How can an antibody grip a surface that mixes charges, greasy side chains and exposed backbone? Polar groups need partners to replace the water they lose, while hydrocarbon needs a close fit. The target here is a helix-turn-helix domain-containing protein from Agathobaculum.

Target sequence: MQEGLGVRLRRLRISQGLKQSSVAKSVGVKNGTISAYENGIRTPSFVTLTKLAEVYGVSVDYLIGNEYKNETVFSHLHGWQREFVVEVANLLIHKYDR

Starting antibody Fv: VH: QVQLQQSGPGLVKPSGTLSLTCAVSGASISGGYVWSWVRQSPGRGLEWIGGIFADGSTNYSPSLKSRVTMSVDQPKNQFSLHLTSVTAADTAVYYCARLQDNNDYWGQGTLVTVSS VL: DIQLTQSPSSLSVSVGDRVTITCRASQAEESDSAWYQQKPGKAPKLLLYADDILYSGVPSRFSGSGSGTDFTLTISSLQPEDFATYYCQHDYDGLFFGGGTKVEIK

Structure prediction before any mutation:
């Protein structure tokens, strides 16, 4: 079945020859935070997940396990996709809340 | 709305196995989330037990690793905890949780008492 | 292994008071910290994450700060609904919680 996010993040990092400290610096989080994600201590926010996707040169869809999904992404927002949209909306409200 | 509903026996004999199940509604257990168990007792406070991804990969607290097993049942949208060889020190309120940087969901808690 | 020491273990305060709770990690680990609120019979509720970011719906009277081994939660003007137990949380190779601070009405 679909591998866990932490396992996928570790695989991507190792395959690109990157250290956790290098990824942490690029994403703007602490070293221990990358370790926590990879080890299944907790899941990154979708904002942080977007930054990780940029660092690794993959789509957010790939990281959340939608790599074989094509034009149907917008047709069934549920699970990870629905939570992604909700989190992005909440972040924008929080950031631009005056 | 994501909800985590716990079930399992609240009384376990010493040297037995503690078994709890967490049913997830409002979200799919498949995907990239980690699904966690945390327990709380007056003497130990809040203590992380471990986490599991939907693919079955796990990370367990070192102090409990030799006695802990977790599993995921994707068809039932559930995940479970098994703790073997229990003693009175394992008496606690057990919580399942989905832990994310900016968003947590917690079960209601299950008091499990280890008593002869 | 990280041990988190919270102080004080309890507070007796009045509505409107400024409350400060501190948390010290036994090792200098570079990881995010969080703060949780717990009321009797309920699961912990997230208040702050990533050291100082308010969780959605948490009032602005709550704030966090800290770095290295020292972390602080502040309630600028205590409200009646804020009487609860507060826990700091830190992670690295595991998820670690402080011993808690019970905030009680004077």
């Amino acid at each position: 079945m679909q591998e866990g996010l932490g396992v996928r993040l570790r695989r991507l990092r190792i395959s690109q020859g990157l250290k956790q400290s290098s990824v942490a610096k690029s994403v703007g989080v602490k070293n221990g935070t990358i370790s926590a994600y990879e080890n299944g201590i907790r899941t990154p926010s979708f904002v942080t997940l977007t930054k990780l996707a940029e660092v690794y040169g993959v789509s957010v869809d790939y990281l959340i396990g939608n790599e074989y999904k094509n034009e149907t992404v917008f047709s069934h927002l549920h699970g990870w996709q629905r939570e992604f949209v909700v989190e992005v909306a909440n972040l924008l409200i929080h950031k631009y809340d005056r | 709305q994501v909800q985590l509903q716990q079930s399992g026996p609240g009384l376990v004999k010493p040297s037995g196995t503690l078994s709890l199940t967490c049913a997830v509604s409002g979200a799919s257990i498949s995907g990239g989330y980690v699904w966690s168990w945390v327990r709380q007792s007056p003497g130990r406070g809040l203590e992380w037990i471990g986490g599991i991804f939907a693919d079955g990969s796990t990370n367990y607290s070192p102090s409990l690793k030799s006695r802990v097993t977790m599993s995921v049942d994707q068809p039932k949208n559930q995940f479970s905890l098994h703790l073997t060889s229990v003693t009175a020190a394992d008496t606690a309120v057990y919580y399942c949780a989905r832990l994310q940087d900016n968003n947590d969901y917690w079960g209601q808690g299950t008091l499990v008492t280890v008593s002869s | 292994d990280i041990q988190l020491t919270q102080s004080p273990s309890s507070l007796s305060v009045s509505v409107g008071d400024r409350v400060t709770i501190t948390c010290r990690a036994s090792q200098a680990e570079e990881s995010d910290s969080a703060w949780y609120q717990q009321k009797p019979g309920k699961a912990p509720k997230l208040l702050l994450y990533a050291d100082d970011i308010l969780y959605s719906g948490v009032p602005s009277r709550f704030s966090g700060s800290g770095s290295g081994t020292d972390f602080t939660l502040t309630i600028s003007s205590l409200q009646p609904e804020d009487f609860a137990t507060y826990y700091c949380q830190h992670d690295y190779d595991g998820l670690f919680f402080g011993g808690g601070t019970k905030v009680e009405i004077k």

All structures and outcomes are computer predictions, untested by experiment. Numbering runs sequentially along each chain rather than by an antibody scheme. Each step mutates the parent, the best design so far, which stays unless a replacement is stated.

Q: Heavy-chain Asn59, in CDR-H2, packs against target Asn39 and hydrogen-bonds to its backbone. Is Asn59His predicted to be harmful or helpful?

A: Harmful, apparently. No reliable complex emerges. Perhaps the bulkier ring cannot reproduce the amide's hydrogen bond.

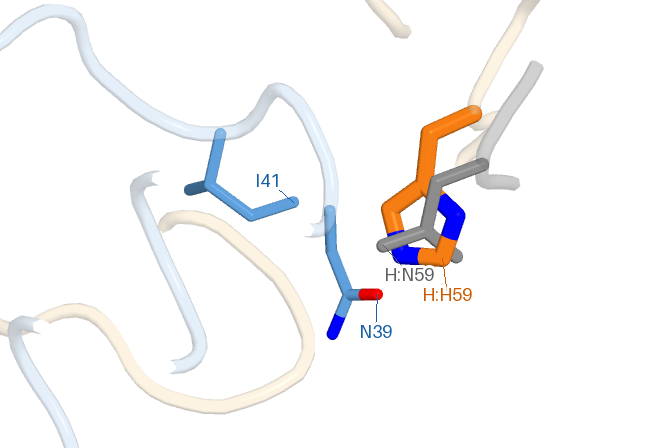
Heavy-chain Asn59His near target Asn39 and Ile41, with the old side chain gray, the new orange and the target blue. In every panel, a dashed line is a polar contact in that particular model; a bond that most other predictions lack is treated as absent in the text.

Q: Heavy-chain Asp101, in CDR-H3, hydrogen-bonds to target Tyr37, Thr43 and Ser45, touches Pro44 and salt-bridges Arg42. Does the Asp101Pro variant outperform the parent in predicted binding?

A: No, it underperforms badly, and its placement is uncertain. Proline has neither a carboxylate nor a backbone NH, so it probably dismantles this network.

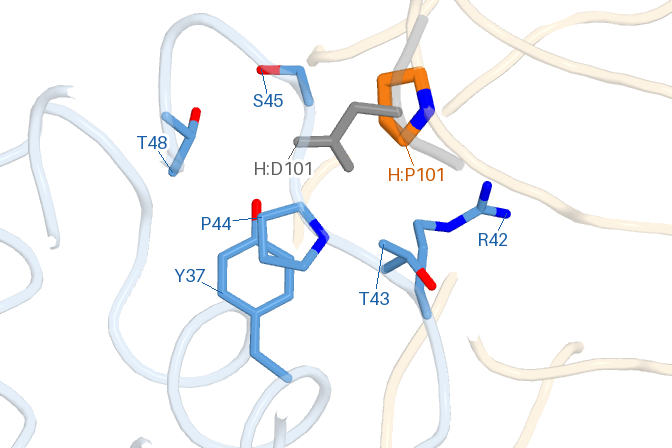
Heavy-chain Asp101Pro near target Tyr37, Arg42 and Thr43.

Q: Heavy-chain Asp55, in CDR-H2, rests against target Glu3 and hydrogen-bonds to the Gly4 backbone. Good or bad for predicted binding: Asp55Ser?

A: Good, and this becomes the parent. Serine keeps both contacts and adds a bond to the target's Gln2 backbone. Removing a negative charge beside Glu3 plausibly relieves repulsion.

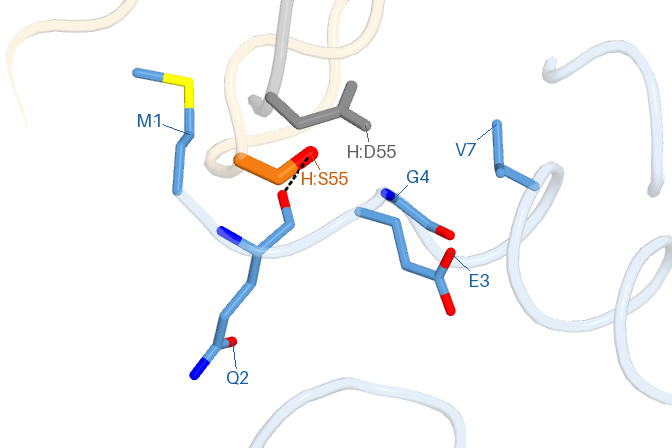
Heavy-chain Asp55Ser near target Gln2, Glu3 and Gly4.

Q: In the CDR1 loops, heavy-chain Gly32 grazes target Leu5, Thr43 and Ile64, while light-chain Glu30 bonds backbone to backbone with target Gly32. If the parent acquires heavy-chain Gly32Phe + light-chain Glu30Asp, which way would predicted binding move?

A: Upward, most likely, and both carry forward. The ring packs against target Leu5, Thr43, Phe46, Leu49 and Ile64; the aspartate keeps the backbone bond and adds target Lys30 and Asn31. Filling a hydrophobic patch is an attractive explanation, but neither mutation is tested alone.

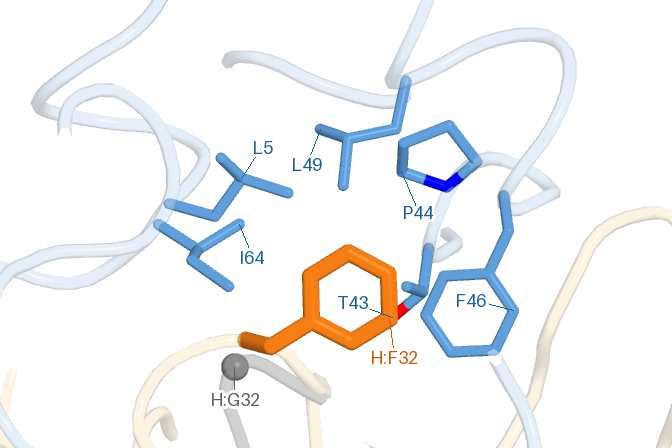
Heavy-chain Gly32Phe near target Leu5, Phe46, Leu49 and Ile64.

Q: Heavy-chain Asn59 holds target Asn39, and Gln100, in CDR-H3, packs on target Thr43 and Ser45 and hydrogen-bonds to Arg42 and Pro44. Is Asn59His + Gln100His predicted to be deleterious?

A: Yes, severely, leaving no trustworthy arrangement. Asn59His already hurt alone, so the share owed to Gln100His is unclear.

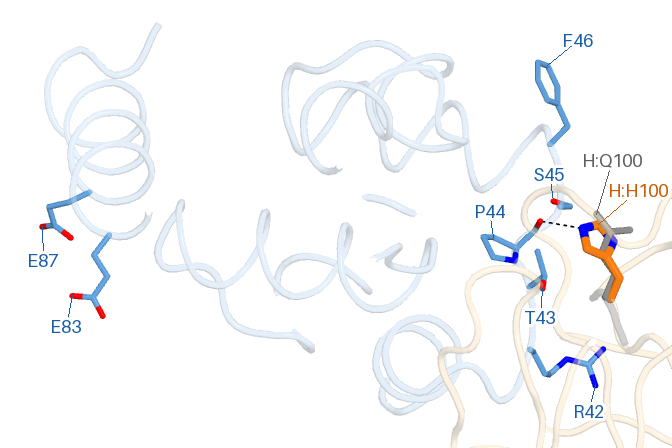
Heavy-chain Gln100His near target Thr43, Pro44 and Ser45.

Q: Heavy-chain Phe53, in CDR-H2, lies across target Gly4, Leu5, Gly6 and Gly40. May I ask whether Phe53His is bad news for predicted binding?

A: Yes, it's bad news. Of those partners, histidine keeps only Gly4. Glycines leave backbone exposed, which a larger, less polar ring probably covers better.

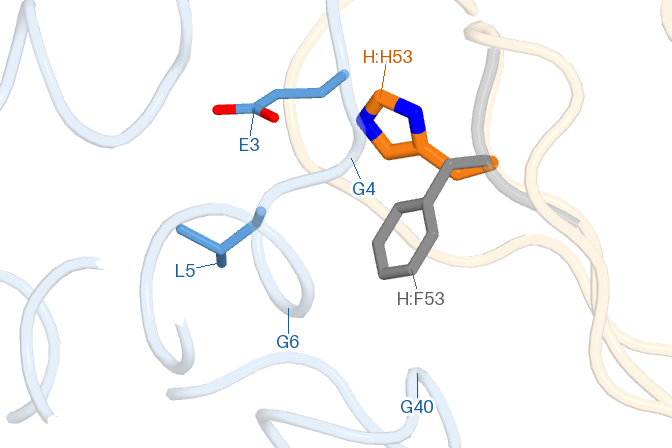
Heavy-chain Phe53His near target Gly4, Leu5, Gly6 and Gly40.

Q: Light-chain Ser31 (CDR-L1) and Tyr92 (CDR-L3) both touch target Gly32, and Tyr92 also meets Ser35. Is Ser31Thr + Tyr92Phe expected to be harmful or helpful?

A: Neither, apparently. Threonine keeps its contact, while phenylalanine merely brushes target Ile41, suggesting that the tyrosine's contacts are dispensable.

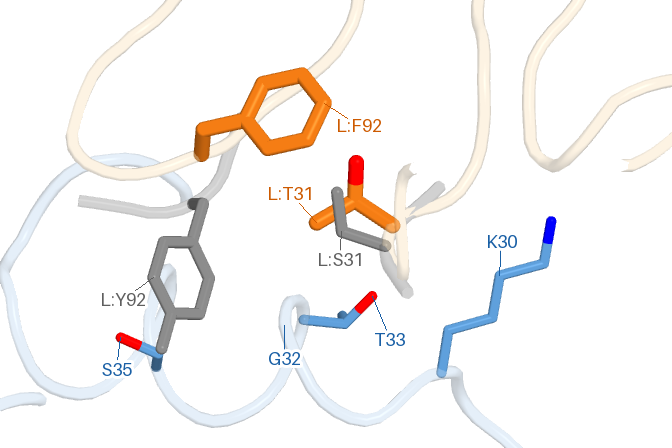
Light-chain Ser31Thr + Tyr92Phe near target Gly32 and Ser35.

Q: Heavy-chain Tyr33, in CDR-H1, packs on target Thr43 and Trp80 and hydrogen-bonds to Glu83; Asp101 grips target Tyr37 and Thr43 through Ser45. Does Tyr33Asn + Asp101Leu outperform the parent in predicted binding?

A: No, it falls far short, with no dependable docking. Asparagine lacks the ring's reach and leucine's side chain cannot hydrogen-bond, so either could be responsible.

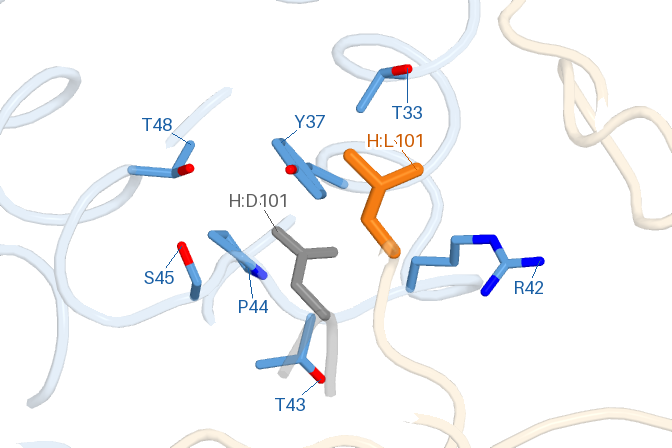
Heavy-chain Asp101Leu near target Tyr37, Thr43 and Ser45.

Q: Heavy-chain Ser30, in CDR-H1, skims target Trp80, and Phe53 covers target Gly4, Leu5, Gly6 and Gly40. Good or bad for predicted binding: Ser30Val + Phe53Tyr?

A: Good, and the pair joins the parent. Valine only grazes target Glu71. Tyrosine retains most of the packing and hydrogen-bonds to the target's Gly6 backbone, making it the likelier, though unproven, contributor.

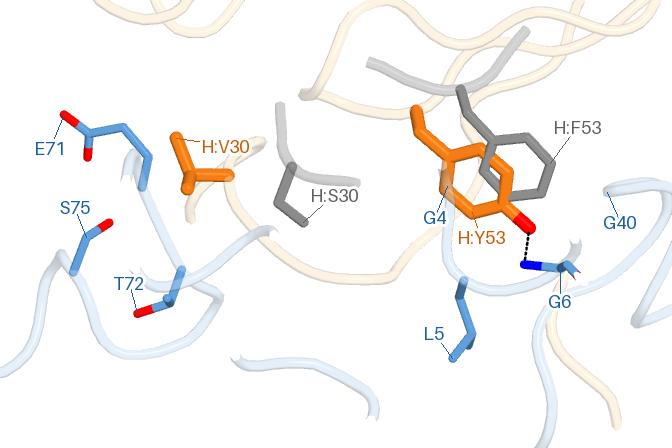
Heavy-chain Ser30Val + Phe53Tyr near target Gly4, Gly6 and Glu71.

Q: Heavy-chain Gly31 has no steady partner, and light-chain Tyr92 now only skims the target around Ser35. With heavy-chain Gly31Lys + light-chain Tyr92Leu, where would predicted binding move?

A: Probably nowhere. Lysine bonds to the target's Met1 backbone, and leucine remains peripheral. A bond to a presumably mobile terminus may be worth little.

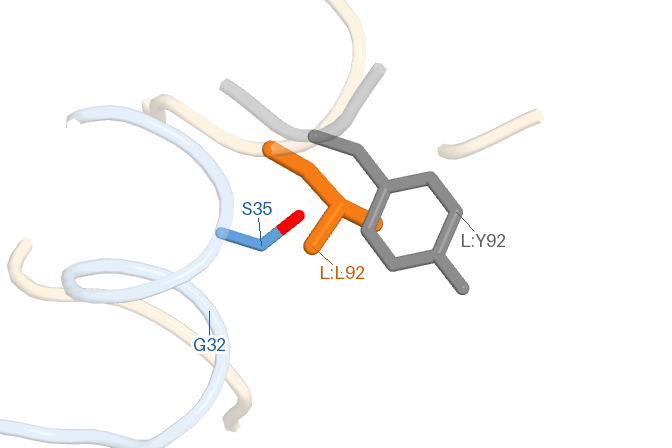
Light-chain Tyr92Leu near target Gly32 and Ser35.

Q: Heavy-chain Leu99, in CDR-H3, pairs backbones with target Thr43, and light-chain Asp32, in CDR-L1, hydrogen-bonds to target Thr33. Is heavy-chain Leu99Phe + light-chain Asp32Phe predicted to be deleterious?

A: No, it is advantageous, and both are kept. Phe99 preserves the backbone bond. Light-chain Phe32 bonds to target Thr33 through its own backbone and packs against Thr33 and Arg42. That packing may help, since aromatic rings sit well against arginine, but the mutations are not separated.

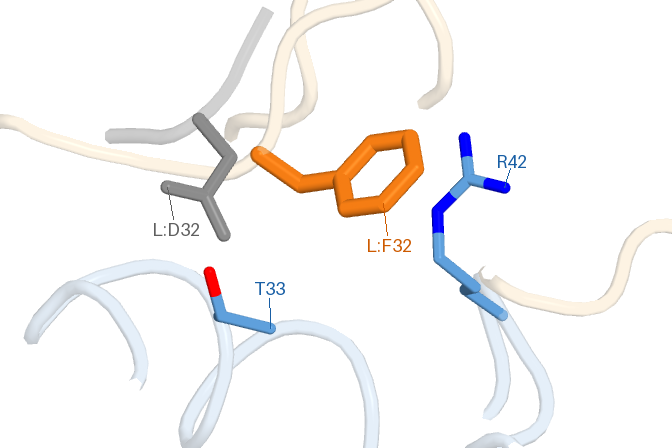
Light-chain Asp32Phe near target Thr33 and Arg42.

Q: Heavy-chain Val30 grazes target Trp80, and light-chain Phe32 leans on target Thr33 and Arg42. Is heavy-chain Val30Thr + light-chain Phe32Glu bad news for predicted binding?

A: Yes, it's bad news. Threonine stays marginal, while glutamate turns to target Lys30, which loses its salt bridge with light-chain Asp30. These light-chain changes may contribute.

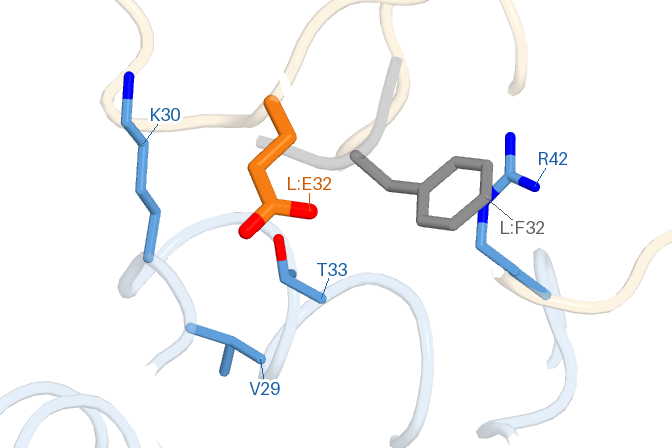
Light-chain Phe32Glu near target Lys30, Thr33 and Arg42.

Q: Heavy-chain Gly31 brushes target Trp80, and light-chain Ser31 hydrogen-bonds to the backbone of target Gly32 and Thr33. Is heavy-chain Gly31Ser + light-chain Ser31Ala predicted to be harmful or helpful?

A: Neither, apparently. The new serine touches target Gln2 and bonds to Leu5 and Glu67, while alanine gives up the old bonds. Gains and losses may cancel, or both may be minor.

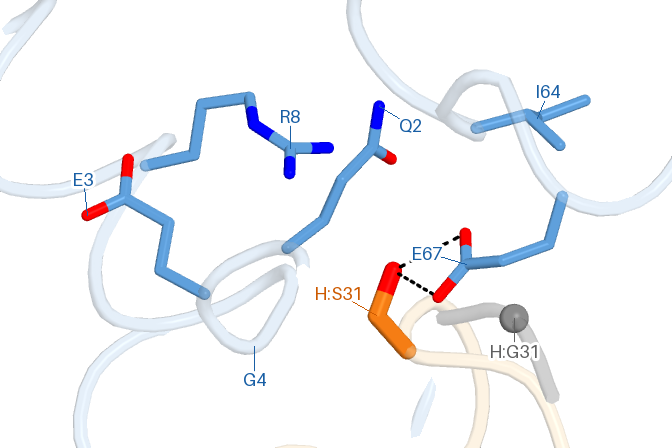
Heavy-chain Gly31Ser near target Gln2 and Glu67.

Q: Heavy-chain Val34, in CDR-H1, packs on target Gly40 and bonds through its backbone to Thr43. Does Val34Phe outperform the parent in predicted binding?

A: No, it underperforms by a wide margin. The ring reaches target Gly40 and Ile41, but the Thr43 bond disappears. Its bulk probably pushes the backbone out of reach.

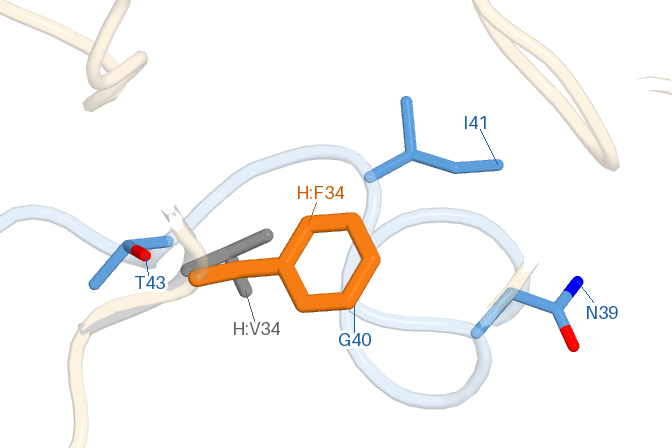
Heavy-chain Val34Phe near target Gly40, Ile41 and Thr43.

Q: Heavy-chain Ser55 bonds to the target's Gln2 backbone, and light-chain Phe32 covers target Thr33 and Arg42. Good or bad for predicted binding: heavy-chain Ser55Asp + light-chain Phe32Glu?

A: Bad. Aspartate bonds to the backbone of target Glu3 and Gly4 but restores the suspected repulsion. Glutamate again moves to target Lys30, so the blame cannot be divided.

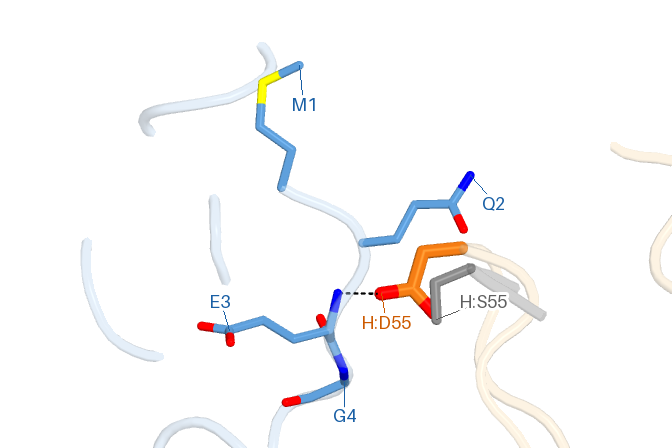
Heavy-chain Ser55Asp near target Gln2, Glu3 and Gly4.

Q: In CDR-H1, heavy-chain Ser28 skims target Gly79 and Gly31 skims target Trp80. If the parent acquires Ser28Pro + Gly31Ser, which way would predicted binding move?

A: It probably stays flat. Proline packs on target Trp80, and serine again bonds to target Leu5 and Glu67. The contacts don't explain why nothing is gained.

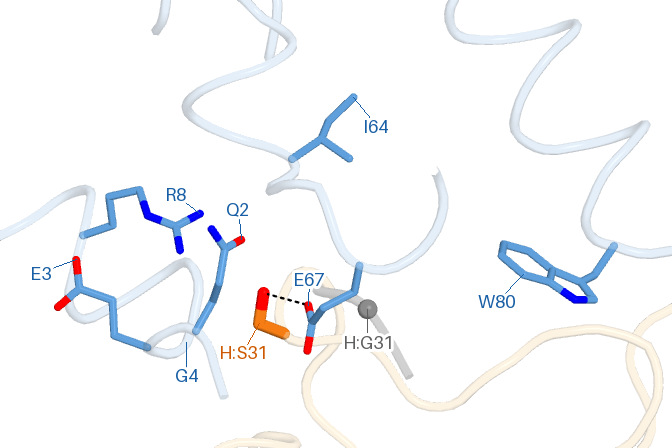
Heavy-chain Gly31Ser near target Gln2, Glu67 and Trp80.

Q: Heavy-chain Phe99 pairs backbones with target Thr43, and light-chain Phe32 rests on target Thr33 and Arg42. Is heavy-chain Phe99Leu + light-chain Phe32Glu predicted to be deleterious?

A: No, it is neutral. Leucine keeps the backbone bond. Here glutamate touches target Val29 and hydrogen-bonds to Thr33 and the Lys30 backbone, perhaps compensating for the ring. Its effect seems to depend on context.

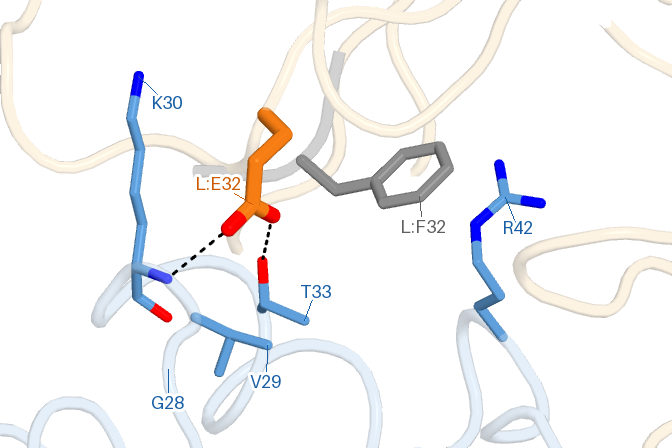
Light-chain Phe32Glu near target Val29, Lys30 and Thr33.

Q: Heavy-chain Gln100 packs on target Thr43 and Ser45 and bonds to the Pro44 backbone; light-chain Phe32 meets target Thr33 and Arg42. May I ask whether heavy-chain Gln100Asn + light-chain Phe32Glu is bad news for predicted binding?

A: Yes, it is. Asparagine bonds to target Thr43 and Pro44, and glutamate salt-bridges target Arg42, but the antibody shifts and heavy-chain Val34 loses its Thr43 bond. The shorter amide may draw the loop out of register, though glutamate could also contribute.

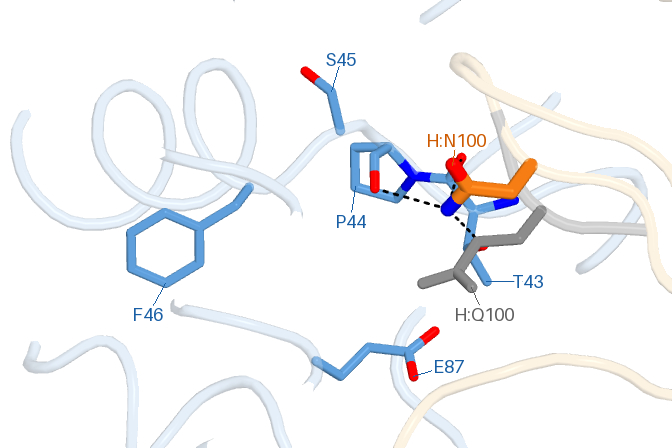
Heavy-chain Gln100Asn near target Thr43, Pro44 and Ser45.

The best design combines heavy-chain Ser30Val + Gly32Phe + Phe53Tyr + Asp55Ser + Leu99Phe with light-chain Glu30Asp + Asp32Phe. It is predicted to bind far better than the start, with a confidently modelled interface.

Final sequence: VH: QVQLQQSGPGLVKPSGTLSLTCAVSGASIVGFYVWSWVRQSPGRGLEWIGGIYASGSTNYSPSLKSRVTMSVDQPKNQFSLHLTSVTAADTAVYYCARFQDNNDYWGQGTLVTVSS VL: DIQLTQSPSSLSVSVGDRVTITCRASQAEDSFSAWYQQKPGKAPKLLLYADDILYSGVPSRFSGSGSGTDFTLTISSLQPEDFATYYCQHDYDGLFFGGGTKVEIK

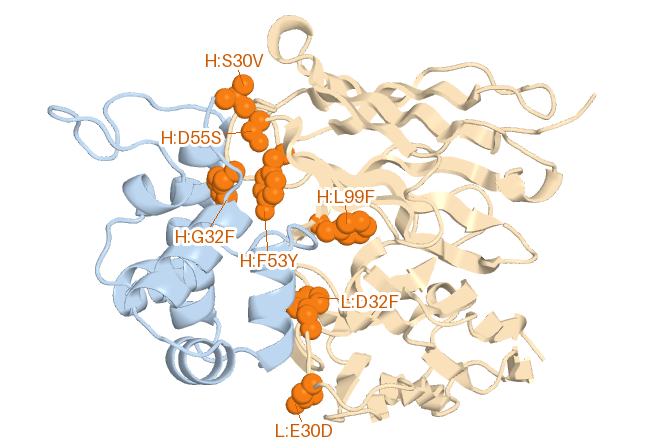
The final complex, with the target pale blue, the binder pale orange and side chains that differ from the start as orange spheres.

The predictions favor a polar grip on the target's Arg42 to Ser45 loop, made by heavy-chain Val34, Phe99, Gln100 and Asp101. Around it they favor heavy-chain aromatics: Phe32 on the target's Leu5, Phe46, Leu49 and Ile64 patch, Tyr33 against Trp80, and Tyr53 over the glycines. Neutral Ser55 suits the neighborhood of target Glu3, and Asn59 suits target Asn39.

Complementary charges complete the modelled interface: heavy-chain Arg98 with target Glu83, light-chain Asp30 and Asp51 with target Lys30, and light-chain Asp91 with target Arg42. Light-chain position 32 leans toward phenylalanine, though glutamate is tolerated alongside heavy-chain Leu99. Position 31 of either chain and light-chain 92 appear permissive. The predictions disfavor bulk at heavy-chain 34, histidine at 53 or 59, and losing the aspartate at 101.